The target is a tryptophan repeat gene family protein from an archaeon, possibly just one domain of it.

Target sequence: MKFNYKTSMSENFIRENHDKVNWDLICMYQKLSEEFIREFQDKVEWLSVSKFQTLSEVFIREFTNRVKWDRISCYQKLSEEFIREFQDKVDWYYISKYQKLSKDFKIK

Starting nanobody, numbered sequentially along the chain: QVQLQESGGGLVQAGDSLRLSCAASGRGFSEMTMGWFRQAPGKEREFVAASDWKNLYADSVKGRFTISRNNAKNTVYLQMNSLKPEDTAVYYCVALAYIFDSGGGGGGFEEYWGQGTQVTVSS

In silico complex, binder last:
Amino acid sequence: MKFNYKTSMSENFIRENHDKVNWDLICMYQKLSEEFIREFQDKVEWLSVSKFQTLSEVFIREFTNRVKWDRISCYQKLSEEFIREFQDKVDWYYISKYQKLSKDFKIK
Amino acid sequence: QVQLQESGGGLVQAGDSLRLSCAASGRGFSEMTMGWFRQAPGKEREFVAASDWKNLYADSVKGRFTISRNNAKNTVYLQMNSLKPEDTAVYYCVALAYIFDSGGGGGGFEEYWGQGTQVTVSS
Repeated sequence: MKFNYKTSMSENFIRENHDKVNWDLICMYQKLSEEFIREFQDKVEWLSVSKFQTLSEVFIREFTNRVKWDRISCYQKLSEEFIREFQDKVDWYYISKYQKLSKDFKIK
Repeated sequence: QVQLQESGGGLVQAGDSLRLSCAASGRGFSEMTMGWFRQAPGKEREFVAASDWKNLYADSVKGRFTISRNNAKNTVYLQMNSLKPEDTAVYYCVALAYIFDSGGGGGGFEEYWGQGTQVTVSS
């Protein structure tokens, strides 16, 4: 069966076909809820999730060892408190370039 | 704003090769996800190939088509070998470009399409 990855696919449709879809293309072209990503955490492509999907800090904290931190640092909106908490994980080049940091931001 | 311009389409015989090119305008080409989709008459648009951190292919073109890019020239290519009549379609270049929020970090991807180039493969 060919899937149309340019037309929005419902999460129920993806779930019904989870063994047939291309998960790289799903993560790249479809908007997925965090609950759905959690359900399929062993099937999703985590670099594509970290880049293309919008992730909350709570979700990133839950999947610290799955997410790709250079992509998180570049593409996800992170608070200064979160960046400080994960200072040993974030990619500081991308943080300084792409995140909005106050003038006096410091690592403690 | 990203503008995409495809070239290289045409009429060929089954078994022939073609190379499609897509020139992109705008900043950040190296950070864009570049891809190719196609639409045959009376059918929906379908995925062909994408280039990002790795290259992805539809099963129907694996081993015959190769996506590549030249970031210095802001150009993505689709090398199409061993063409079949079933490959007849309009081929579209597609870009996913990250648009940063005005407040920094936490933006979104926007999708840009070229005008398309016709590929016709006769038997």

All structures and binding changes here come from computational prediction, and none has been measured.

The first mutant changes tyrosine 98 to phenylalanine and glutamate 111 to aspartate, both in CDR3, and is expected to help. Phe98 gives up a hydrogen bond to the backbone of the target's Tyr75 but still rests against that residue, while the shorter Asp111 keeps the salt bridge to the target's Lys6. The hydroxyl seems dispensable, though these contacts don't explain the gain. This mutant becomes the template.

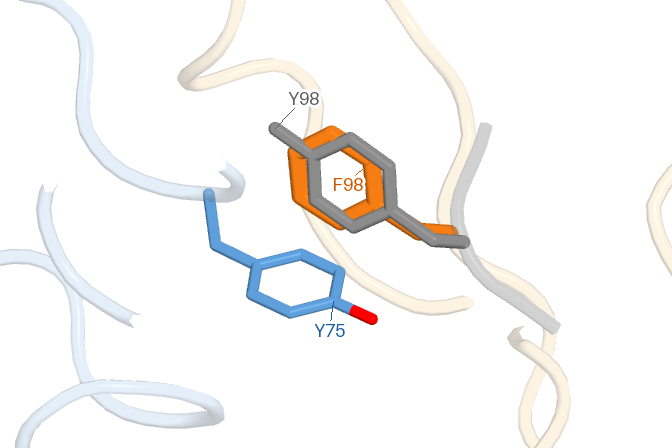
Tyrosine 98 to phenylalanine beside the target's Tyr75, with the old side chain gray, the new one orange and target residues blue. In every panel, a dashed line is a polar contact in that particular model; the text goes by what most predictions agree on, which may be fewer bonds.

Changing threonine 33 to serine in CDR1 should make little difference. Threonine touches the target's Met28 and Phe52 and hydrogen-bonds to Lys51. Serine, lacking the methyl group, keeps only Phe52, so the other contacts probably matter little. The template stays.

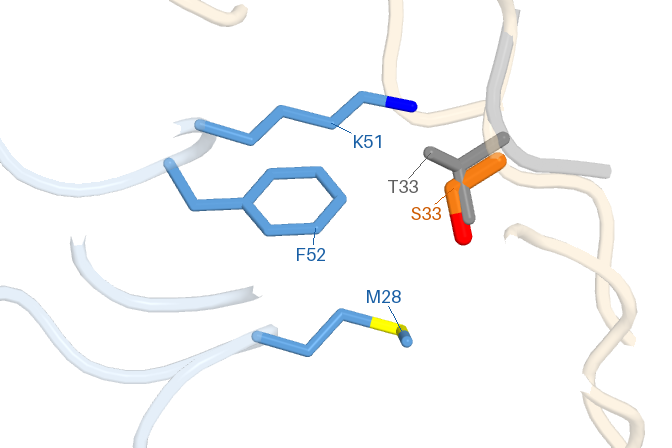
Threonine 33 to serine, with the target's Met28, Lys51 and Phe52.

Aspartate 52 to serine, in CDR2, is predicted to be neutral and isn't kept. The salt bridge to the target's Lys51 disappears, and serine only grazes Met28 and Phe52. An exposed ion pair can gain little over the same charges sitting in water, which may be the case here.

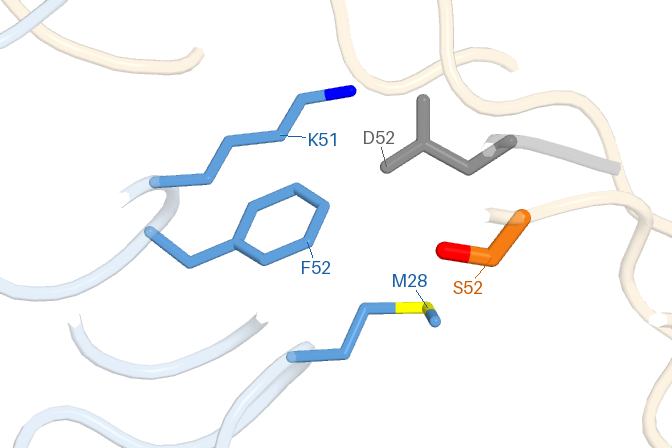
Aspartate 52 to serine, with the target's Met28, Lys51 and Phe52.

Phenylalanine 98 to alanine, together with phenylalanine 109 to leucine, is expected to hurt. Ala98 still touches the target's Tyr75 and adds its Tyr98, while Leu109 keeps the old CDR3 contacts with Lys51, Phe52 and Tyr75. Smaller side chains probably cover this aromatic surface less fully, and new backbone hydrogen bonds to Tyr75 don't compensate. Both mutations are dropped.

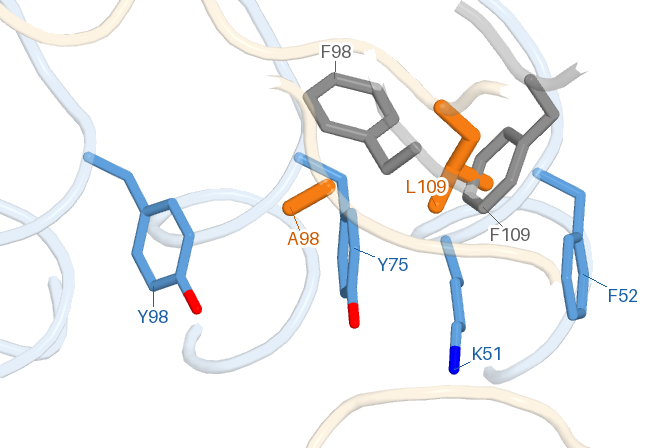
Phenylalanine 109 to leucine and phenylalanine 98 to alanine, with the target's Lys51, Phe52, Tyr75 and Tyr98.

Another CDR3 mutant combines glycine 106 to valine with phenylalanine 109 to tyrosine, and the prediction is that it hurts. Valine trades glycine's backbone hydrogen bond to the target's Tyr75 for side-chain contact. Tyr109 loses Tyr75 and only brushes Lys51 and Phe52. Either a stiffer loop or a poorly accommodated hydroxyl could be responsible, and the template is unchanged.

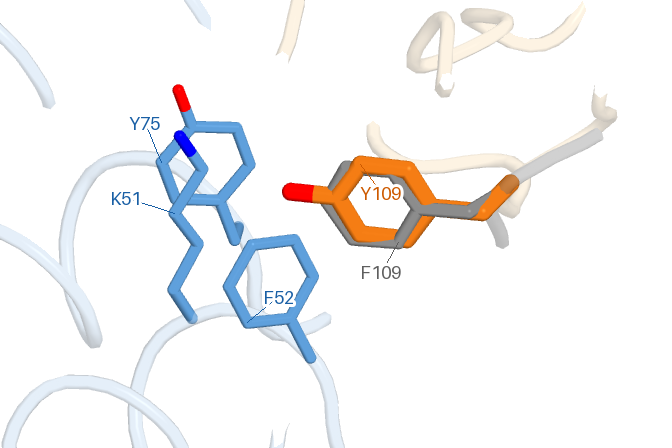
Phenylalanine 109 to tyrosine, with the target's Lys51, Phe52 and Tyr75.

On its own, tryptophan 53 to glycine in CDR2 is expected to hurt. The indole lies against the target's Glu45 and Leu47, whereas glycine makes no lasting contact. Losing that nonpolar cover is the likely cost, so tryptophan stays.

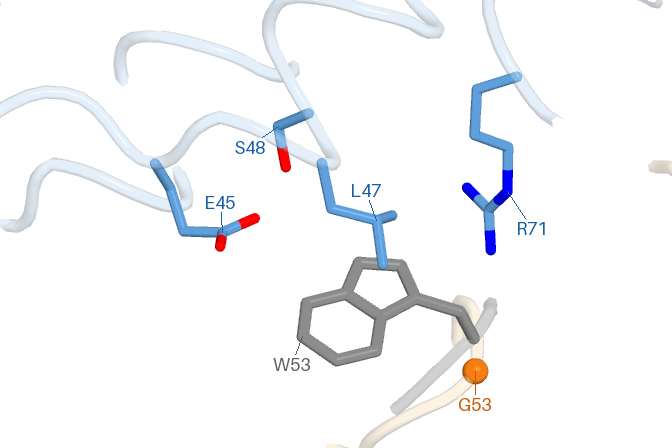
Tryptophan 53 to glycine, with the target's Glu45, Leu47, Ser48 and Arg71.

With tryptophan 53 to phenylalanine and phenylalanine 100 to leucine, predicted binding hardly moves. Phe53 preserves the contacts with the target's Glu45 and Leu47, and Leu100 in CDR3 takes over the contact with the target's Tyr98. A smaller ring seems enough at 53, but neither mutation is adopted.

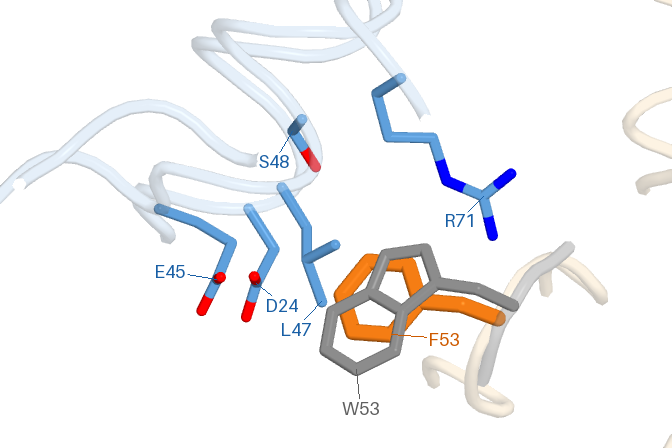
Tryptophan 53 to phenylalanine, with the target's Asp24, Glu45, Leu47, Ser48 and Arg71.

Pairing phenylalanine 98 to tryptophan with phenylalanine 109 to tyrosine should hurt. Trp98 remains against the target's Tyr75, while Tyr109 holds Lys51 and Phe52 but again loses Tyr75. That repeated loss casts suspicion on the added hydroxyl, although it is never tested alone. The template keeps both phenylalanines.

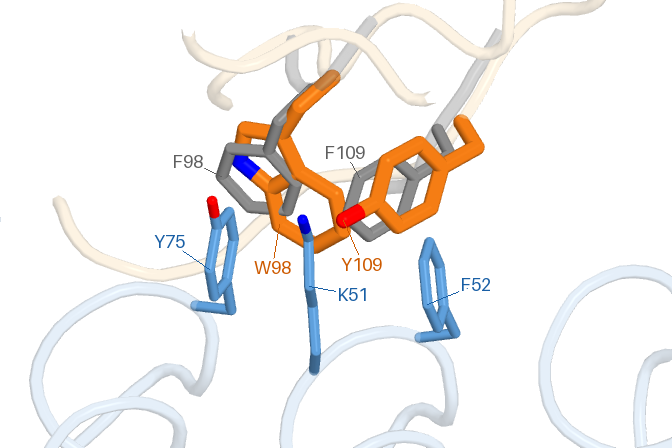
Phenylalanine 109 to tyrosine and phenylalanine 98 to tryptophan, with the target's Lys51, Phe52 and Tyr75.

Glycine 28 to threonine in CDR1, plus phenylalanine 100 to proline, is expected to leave binding much as it is. Binder position 28 has no persistent contact before or after, and proline lets go of the target's Tyr98. The phenyl ring at 100 apparently contributes little. Neither mutation carries forward.

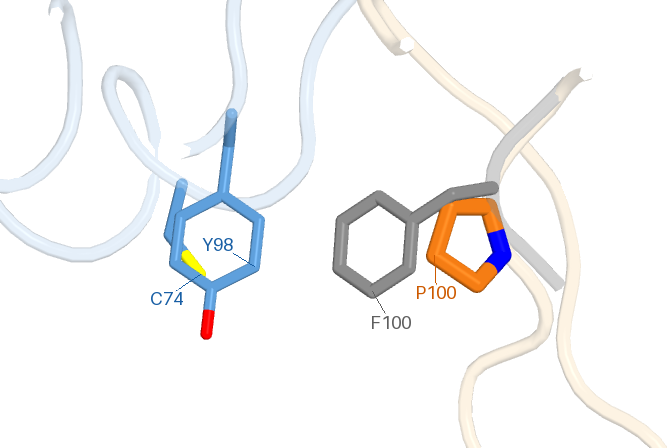
Phenylalanine 100 to proline, with the target's Cys74 and Tyr98.

Phenylalanine 100 to arginine is predicted to help. Arginine keeps the contact with the target's Tyr98 and adds a hydrogen bond to the backbone of its Cys74. A long side chain can lie along a ring while its tip donates to a carbonyl, which plausibly gives it an edge over phenylalanine, leucine and proline. This is the new template.

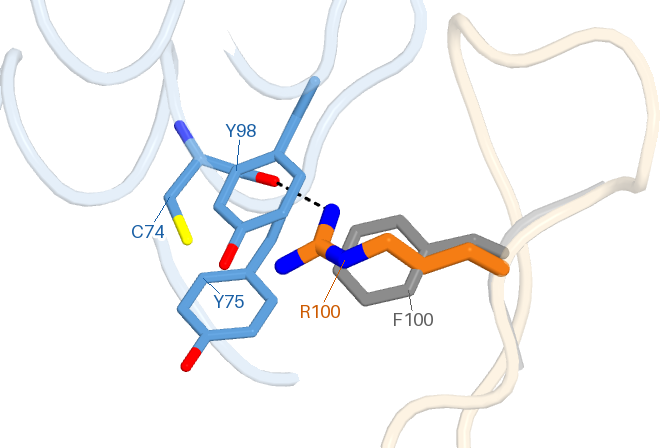
Phenylalanine 100 to arginine, with the target's Cys74, Tyr75 and Tyr98.

Leucine 56 to phenylalanine in CDR2, combined with leucine 96 to arginine in CDR3, is expected to help. Position 56 stays against the target's Asp24 and exchanges Leu25 for Met28. Arg96 retains leucine's contacts with the target's Tyr29 and Phe52 and adds a hydrogen bond to the Met28 backbone, despite coming near the like-charged Lys6. The binder's Trp53 also moves off Glu45 and gains Phe52. The credit can't be divided, and both mutations join the template.

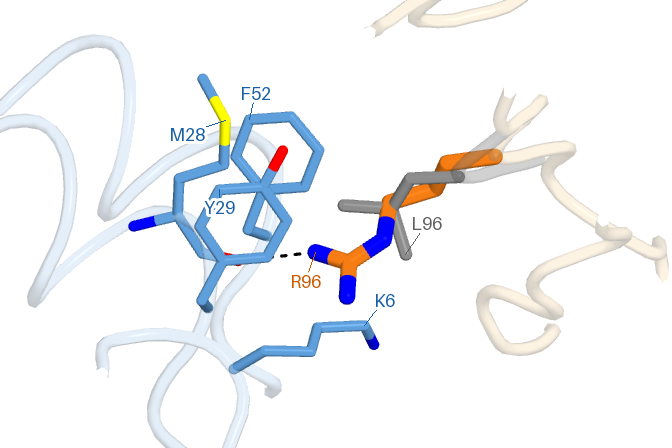
Leucine 96 to arginine, with the target's Lys6, Met28, Tyr29 and Phe52.

A mutant with aspartate 52 to leucine and glycine 106 to aspartate is expected to hurt badly. Leu52 swaps the salt bridge with the target's Lys51 for contact with Met28 and Phe52. Asp106 pairs with the target's Lys77, which glycine only skims. However, the nanobody shifts, losing links to the target's Asn4, Asp24 and Phe52. Since serine is tolerated at 52, added bulk there or lost flexibility at 106 is a likelier cause than the missing charge. The pair is discarded.

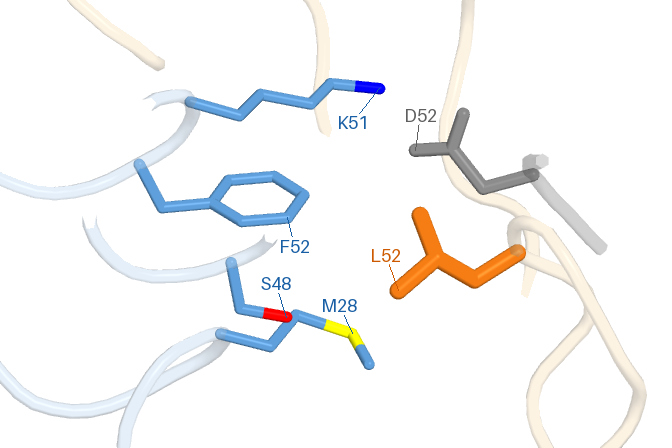
Aspartate 52 to leucine, with the target's Met28, Ser48, Lys51 and Phe52.

For aspartate 52 to tyrosine with arginine 96 to isoleucine, a large loss is predicted. Tyr52 spreads over the target's Met28, Leu47, Lys51 and Phe52 in place of the salt bridge, and the neighboring Trp53 loses Ser48 and Phe52, which suggests crowding. Ile96 touches the target's Met28 and Tyr29 but lacks arginine's hydrogen bond and Phe52 contact. Either mutation could do the damage, and the template stands.

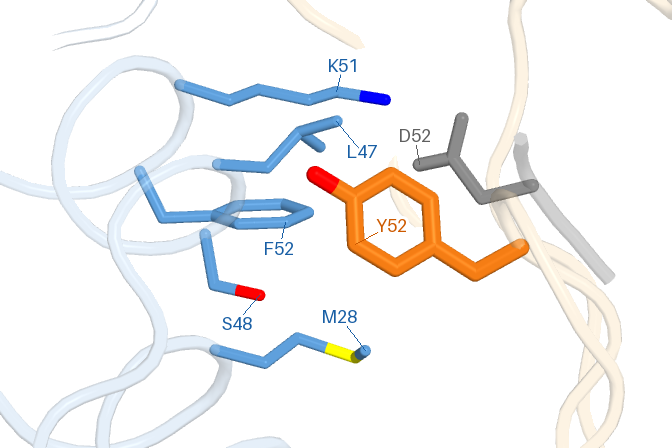
Aspartate 52 to tyrosine, with the target's Met28, Leu47, Ser48, Lys51 and Phe52.

Tryptophan 53 to tyrosine should neither help nor hurt. The ring keeps the target's Leu47, gives up Ser48 and Phe52, and hydrogen-bonds to Asp24, which loses its salt bridge to the binder's Lys54. These trades may cancel out, so the template retains tryptophan.

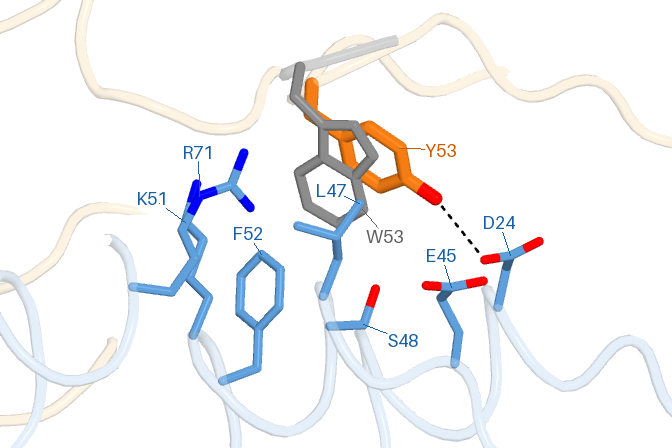
Tryptophan 53 to tyrosine, with the target's Asp24, Leu47, Ser48, Lys51 and Phe52.

Phenylalanine 98 to histidine alongside glycine 106 to arginine is expected to hurt, and is set aside. His98 still meets the target's Tyr75, but with a more polar ring. Arg106 lies against the target's Gln76 and Lys77, where glycine has only faint contact with Tyr75 and Lys77. Repulsion from that lysine or reduced loop freedom might contribute.

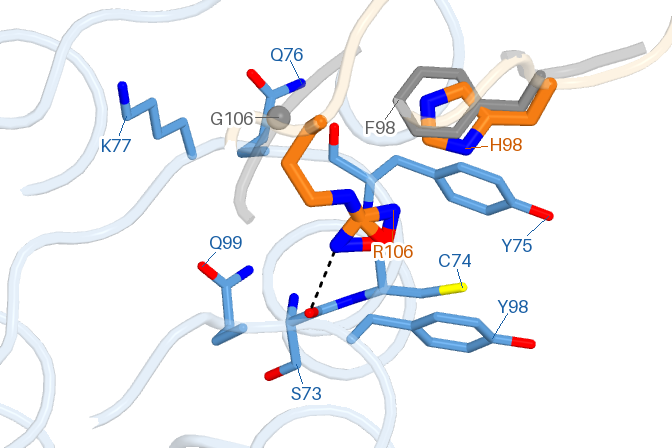
Glycine 106 to arginine and phenylalanine 98 to histidine, with the target's Tyr75, Gln76, Lys77 and Tyr98.

Making phenylalanine 56 to tryptophan and aspartate 111 to asparagine together is predicted to hurt. Trp56 keeps the target's Asp24 and Met28, adds Leu25 and hydrogen-bonds to Asp24. Neutral Asn111 loses the salt bridge to the target's Lys6, and the binder's Arg96 slips off Phe52. The acid may help offset the charges of Lys6 and Arg96, though the larger ring could also be at fault. Neither mutation is kept.

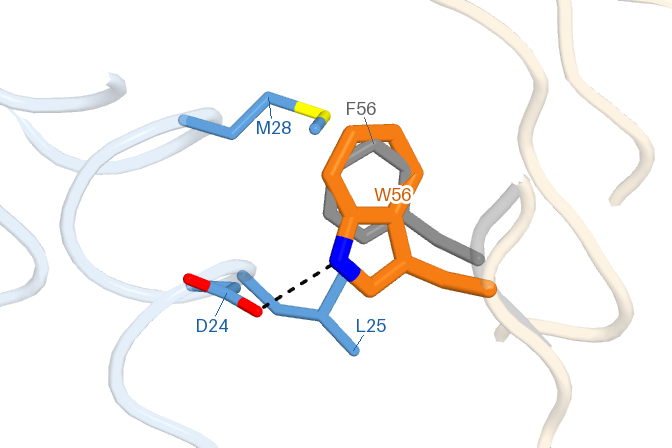
Phenylalanine 56 to tryptophan, with the target's Asp24, Leu25 and Met28.

Arginine 100 to valine with glycine 103 to tryptophan, both in CDR3, is expected to hurt. Valine loses the hydrogen bond to the target's Cys74 and the contact with its Tyr98, presumably undoing arginine's benefit. Gly103 just brushes the target's Lys100, and tryptophan finds no stable partner. The template stays.

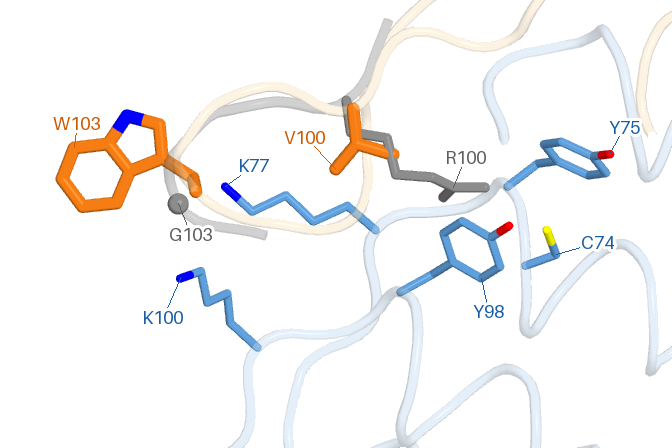
Arginine 100 to valine and glycine 103 to tryptophan, with the target's Cys74, Tyr75, Tyr98 and Lys100.

The best design overall therefore carries Phe56, Arg96, Phe98, Arg100 and Asp111. It is predicted to bind far better than the starting nanobody, with a confidently modelled interface.

Final sequence: QVQLQESGGGLVQAGDSLRLSCAASGRGFSEMTMGWFRQAPGKEREFVAASDWKNFYADSVKGRFTISRNNAKNTVYLQMNSLKPEDTAVYYCVARAFIRDSGGGGGGFEDYWGQGTQVTVSS

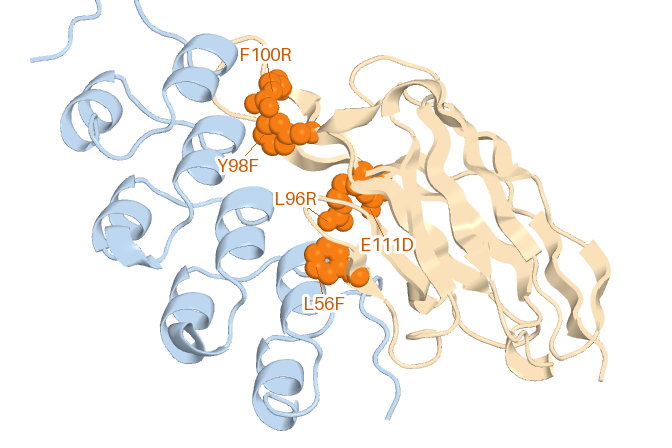
The final complex, with the target pale blue, the binder pale orange and side chains that differ from the start as orange spheres.

The predictions favor a binder that covers this target's exposed aromatic and nonpolar residues and reaches its backbone with long hydrogen-bond donors. The clearest single-residue lessons are arginine at binder position 100, against the target's Cys74 and Tyr98, and an aromatic ring at 53, over its Leu47. Paired mutations support Phe56 and Arg96 around the target's Met28, Phe98 and Phe109 around its Tyr75, and an acid at 111 facing its Lys6. The framework's Phe37, Phe47 and Trp113 also contact the target's Lys6, Leu25 and Tyr29 region, but are untested.

The predictions also favor a small side chain at binder position 52 and glycine at 106. Bulk at either, or tyrosine or leucine at 109, is best avoided, although that evidence comes entirely from double mutants. An extra salt bridge or contact is unlikely to pay if it dislodges the rest of the interface.